The target was the PTS system cellobiose-specific IIA component from Spiroplasma.

Target sequence: MEERTVNISMELIGISGEAKGIALNALKKAKNKEIDKAEELASKAKTKLNEAHKLHAEIISREAQGENWDIKTLFIHAQDHFSNALVILDLLDYIIDLYKGKE

Starting nanobody, numbered sequentially along the chain: QVQLVESGGGLVQAGGSLRLSCAASGYTGRILVMGWFRQAPGKEREGVAAMDIGDGVTLYADSVKGRFTISRDKGKNTVYLQMDSLKPEDTATYYCAARVQYDDGYVKPHWGQGTQVTVSS

All structures and outcomes below were computational predictions, and none was tested experimentally.

## Variant 1: D104G

Binder D104, in CDR3, only grazed target I22 and N25. D104G likely made the nanobody a tighter binder than the starting design, and this variant became the template for further replacements. Glycine remained peripheral, while binder V33 gained packing against target I13, and binder R99 and Y106 lost some contacts. Removing a charge or freeing the backbone may have let the loop settle differently.

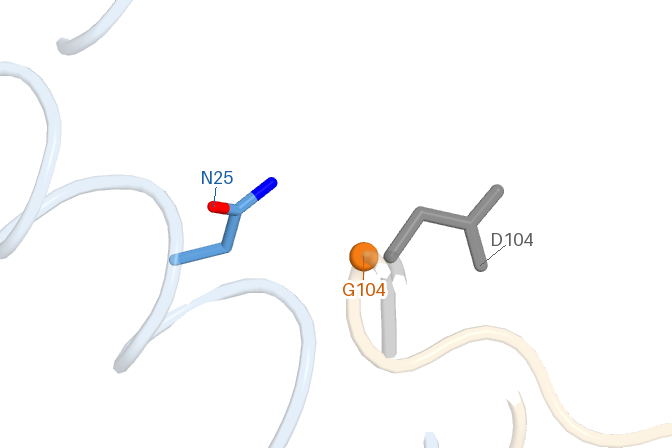
D104G near target N25, with the old side chain gray, the new residue orange and the target blue. Here and below, any dashes link polar atoms that lie close in one sampled model; a bond that most other predictions lack is treated as absent in the text.

## Variant 2: G35R, A97Y, Y106F

Binder G35 (CDR1) and A97 (CDR3) lay at the edge of target M10, and binder Y106 (CDR3) rested on target I22. In prediction, the variant looked like a much worse binder than the template. It could not be placed reliably, and crowding near M10 was one possible cause.

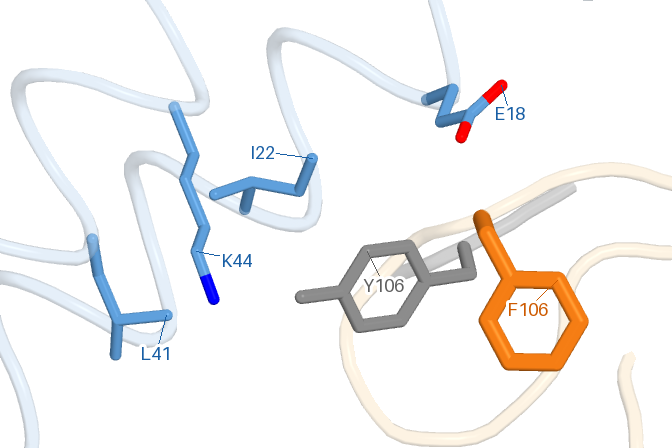
Y106F with target E18, I22, L41 and K44.

## Variant 3: L59F

Binder L59, in CDR2, lay against target T5, V6, K72 and L74. All told, the L59F variant was predicted to bind more strongly, and it became the template. The ring kept target L74 and exchanged the other contacts for S9, T73 and H77, although binder D55 lost its hydrogen bond to H77. The broader aromatic surface probably bridged these helical segments better.

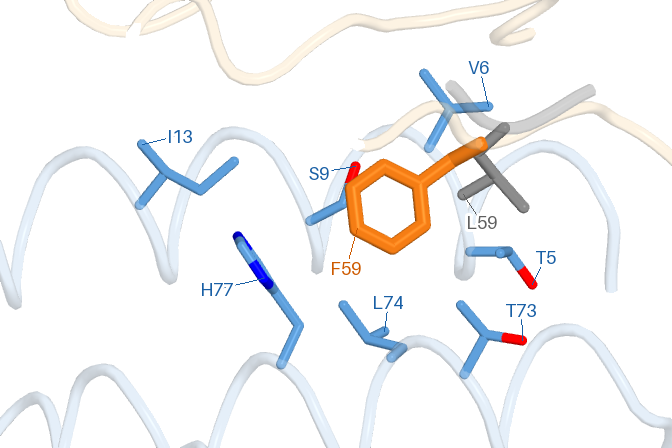
L59F among target T5, S9, T73, L74 and H77.

## Variant 4: R99K

Binder R99, in CDR3, brushed target M10 and E11. R99K rendered the modelled nanobody neither more nor less potent at binding and was set aside. Lysine packed against both residues and formed a salt bridge with E11, but binder F37 lost contact with target V6, possibly offsetting the gain.

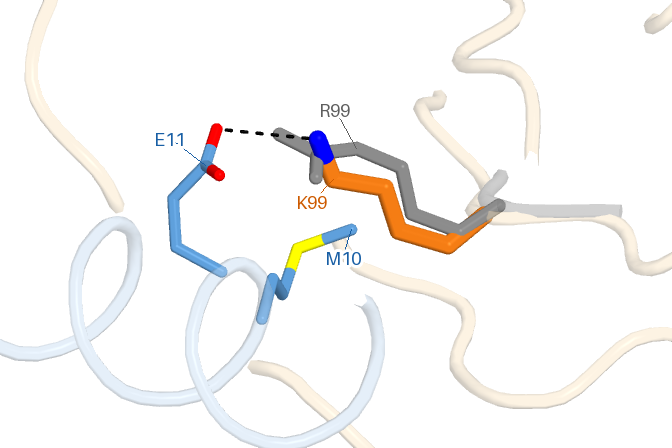
R99K beside target M10 and E11.

## Variant 5: R99S

The same arginine, in marginal contact with target M10 and E11, was replaced by serine. With R99S in place, predicted binding fell sharply. No dependable complex emerged. Since lysine had been tolerated, the position probably needed length, positive charge or both near acidic E11.

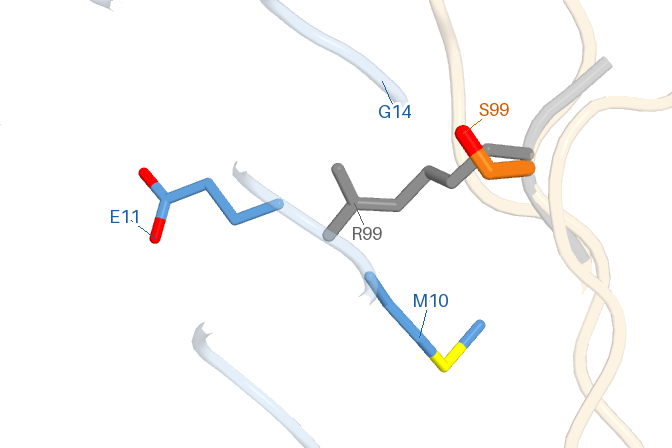
R99S overlaid on the template's pose, with target M10, E11 and G14.

## Variant 6: G35N, A98S, Y106P

Binder G35 and A98 (CDR3) scarcely reached target M10, while binder Y106 contacted target I22. According to the structural model, these replacements greatly decreased binding. The nanobody's position became uncertain. Proline may have distorted CDR3, but its effect was not isolated.

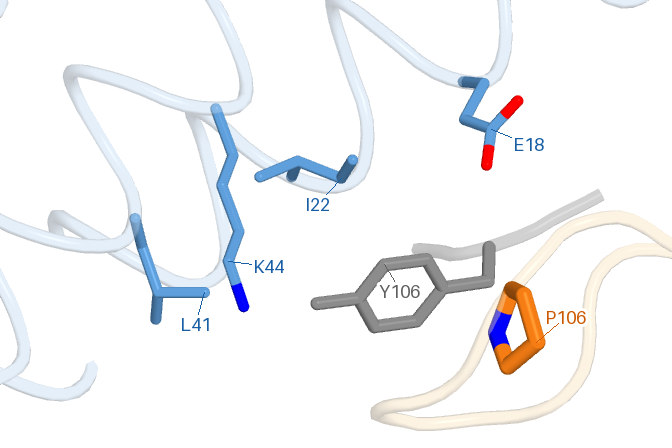
Y106P overlaid on the template's pose, with target E18, I22, L41 and K44.

## Variant 7: A50S, R99K, G104L

Binder A50 (CDR2) sat against target M10, binder R99 skirted target M10 and E11, and binder G104 grazed target G21, I22 and N25. Together, the replacements likely made a tighter binder, and all were carried into the new template.

Serine kept the M10 contact and added a hydrogen bond to target S9. Lysine packed against target M10 and G14 and paired with E11, while leucine remained peripheral. Because R99K alone had been neutral, the gain probably required at least one of the other replacements.

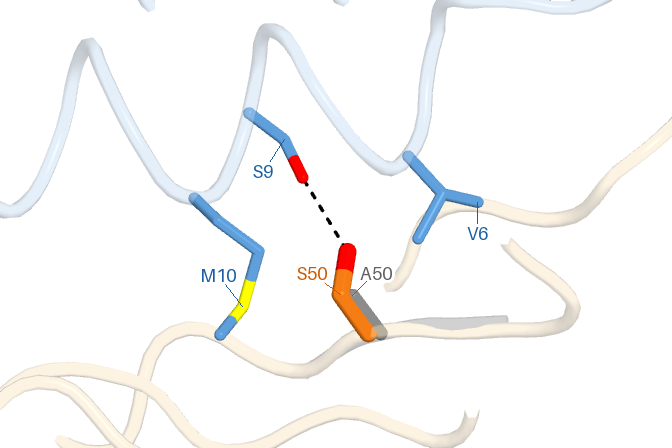
A50S with target V6, S9 and M10.

## Variant 8: D52N

Binder D52, in CDR2, contacted target I13 and hydrogen-bonded to target H77 and H81. In the model, D52N looked like a far worse binder than the template. No trustworthy arrangement was found. Asparagine is nearly the same size, suggesting that the histidines needed the charged carboxylate itself.

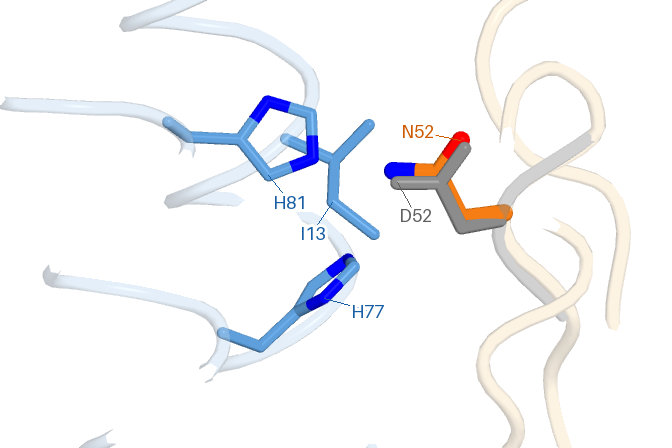
D52N overlaid on the template's pose, with target I13, H77 and H81.

## Variant 9: V57M

Binder V57, in CDR2, leaned on target H77. Overall, the V57M variant was expected to bind about as strongly as the template, which kept valine. Methionine made the same contact, so its extra length apparently found nothing further to engage.

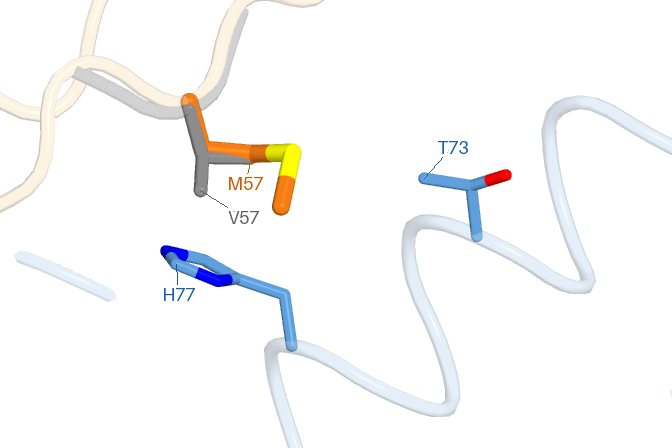
V57M near target T73 and H77.

## Variant 10: F59Y, G105K, Y106I

Binder F59 contacted target T5, S9, T73, L74 and H77. In CDR3, binder G105 skimmed the target helix from E18 to N25, and binder Y106 met target I22. With these replacements, computed binding fell steeply. The complex was too uncertain to interpret, though a buried hydroxyl or a reshaped CDR3 could have contributed.

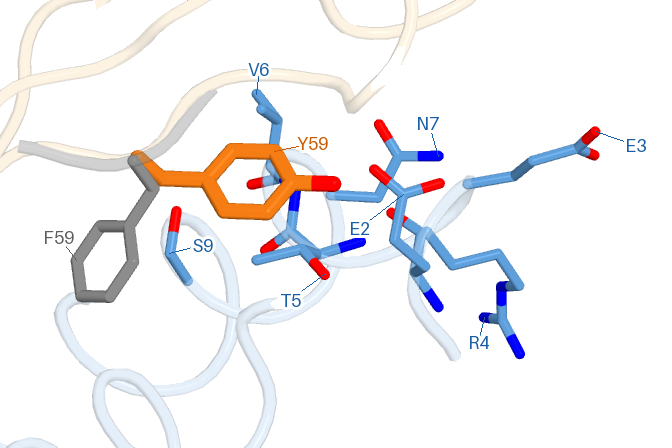
F59Y overlaid on the template's pose, with target residues including T5, V6 and S9.

## Variant 11: G35L, S50W, D52N

Binder G35 bordered target M10, binder S50 engaged target S9 and M10, and binder D52 bonded to target H77 and H81. According to the model, the combination decreased binding severely. Its contacts could not be assigned. D52N alone had caused a large drop, so the cost of the bulkier residues remained unknown.

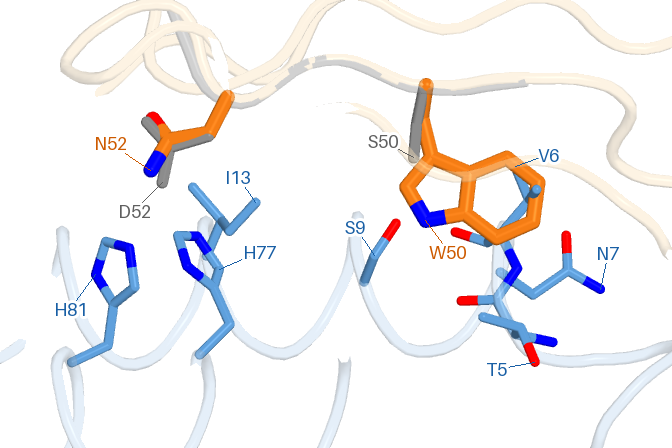
S50W and D52N overlaid on the template's pose, with target S9, I13, H77 and H81.

## Variant 12: D52M

Methionine replaced binder D52, the partner of target I13, H77 and H81. D52M rendered the nanobody far less potent in predicted binding. It adopted no reliable orientation. As with asparagine, loss of the carboxylate was the likely cause, and hydrophobic surface near I13 apparently could not compensate.

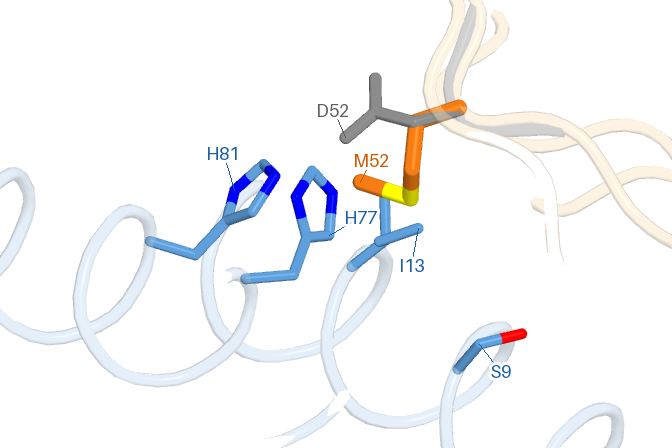
D52M overlaid on the template's pose, with target S9, I13, H77 and H81.

## Variant 13: Q101Y

Binder Q101, in CDR3, hydrogen-bonded to the backbone of target G17. Q101Y likely made a looser binder than the template. Tyrosine bonded instead to the backbone of target G21, a helical turn away. Binder K99 and Y106 lost packing on target G14 and I22, respectively, and binder V107 lost its backbone hydrogen bond to target E18, suggesting that the ring displaced the loop.

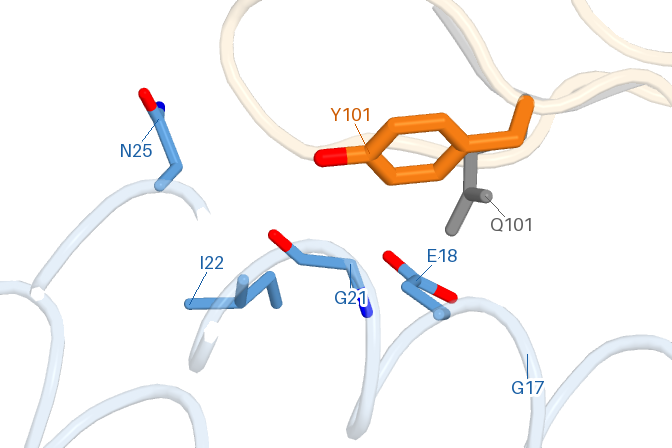
Q101Y along target G17, E18, G21, I22 and N25.

## Variant 14: G35M

Binder G35 made only glancing contact with target M10. The modelled G35M variant looked like a much worse binder than the template. It could not be docked with confidence. Glycine may have left room for M10 or for the nanobody's own packing, consistent with every variant that enlarged this position.

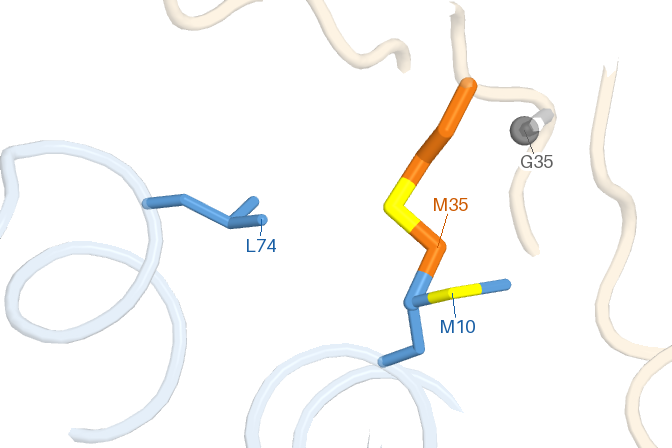
G35M with target M10 and L74.

## Variant 15: S50I

Binder S50 hydrogen-bonded to target S9 and touched target M10. All told, the S50I variant was predicted to bind more weakly. Isoleucine contacted target V6 and M10 but gave up the hydrogen bond, and binder F59 lost its packing on target T5. The site seemed to favor a small residue.

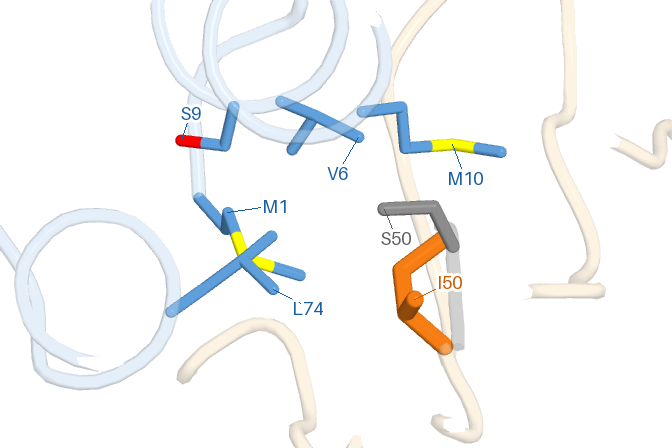
S50I among target V6, S9, M10 and L74.

## Variant 16: M34W, L104N, V107D

Binder M34 (CDR1) grazed target M10, and binder L104 lay loosely near target G21, I22, N25, K29 and L41. Binder V107 (CDR3) held target E18 through packing and a backbone hydrogen bond. With the replacements in place, expected binding fell greatly. No credible complex resulted. Aspartate may have repelled E18, or tryptophan disturbed the fold.

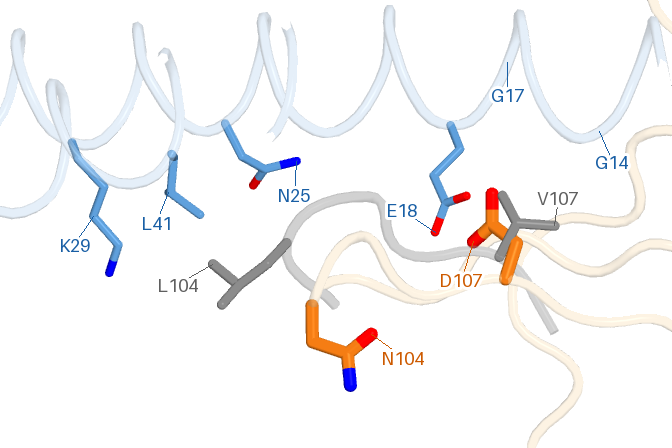
L104N and V107D overlaid on the template's pose, with target E18, N25, K29 and L41.

## Variant 17: D52F, G105K, Y106N

Binder D52 bonded to target H77 and H81, while binder G105 and Y106 faced the target helix around I22. According to the structural model, the replacements greatly decreased binding. The interface was left undefined. Losing the carboxylate could have sufficed, so the CDR3 replacements could not be judged separately.

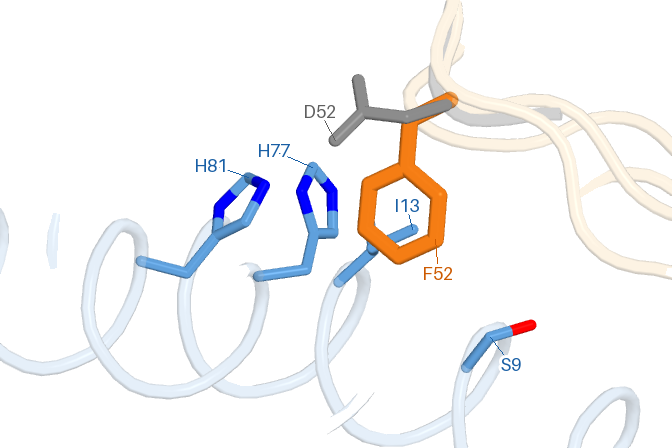
D52F overlaid on the template's pose, with target S9, I13, H77 and H81.

## Final design and target preferences

The best design was variant 7, carrying A50S, L59F, R99K and D104L relative to the start. It was predicted to bind far better than the starting nanobody, through a confidently modelled interface.

Final sequence: QVQLVESGGGLVQAGGSLRLSCAASGYTGRILVMGWFRQAPGKEREGVASMDIGDGVTFYADSVKGRFTISRDKGKNTVYLQMDSLKPEDTATYYCAAKVQYDLGYVKPHWGQGTQVTVSS

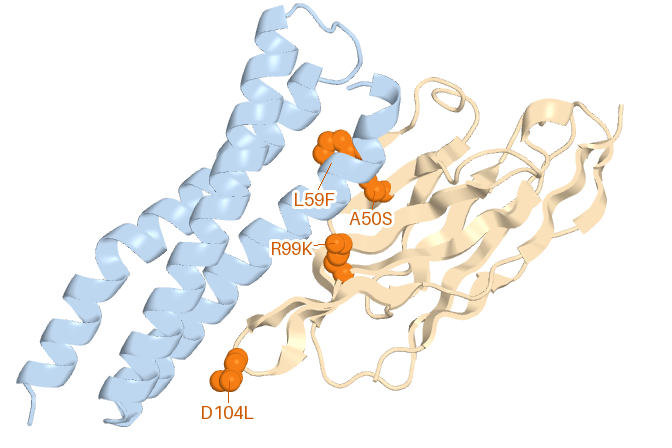
The final complex, with the target pale blue, the binder pale orange and side chains differing from the start as orange spheres.

On this helical surface, the predictions favored aspartate at binder position 52 for target H77 and H81, and phenylalanine at 59 between target S9 and L74. Around target M10, they favored glycine at binder position 35, a small residue at 50 (serine could also bond to target S9), and a long, positive side chain at 99 facing target E11. Binder Q101, Y106 and V107 followed the target helix from G17 to I22, although only Q101 was tested alone. Binder position 57 tolerated methionine, and 104 accommodated glycine or leucine.

The predictions disfavored removing the carboxylate at 52, shortening 99 to serine, and placing bulky residues at 35, 50 or 101. Sparse contact did not make a position safe to change, as binder G35 and R99 illustrated.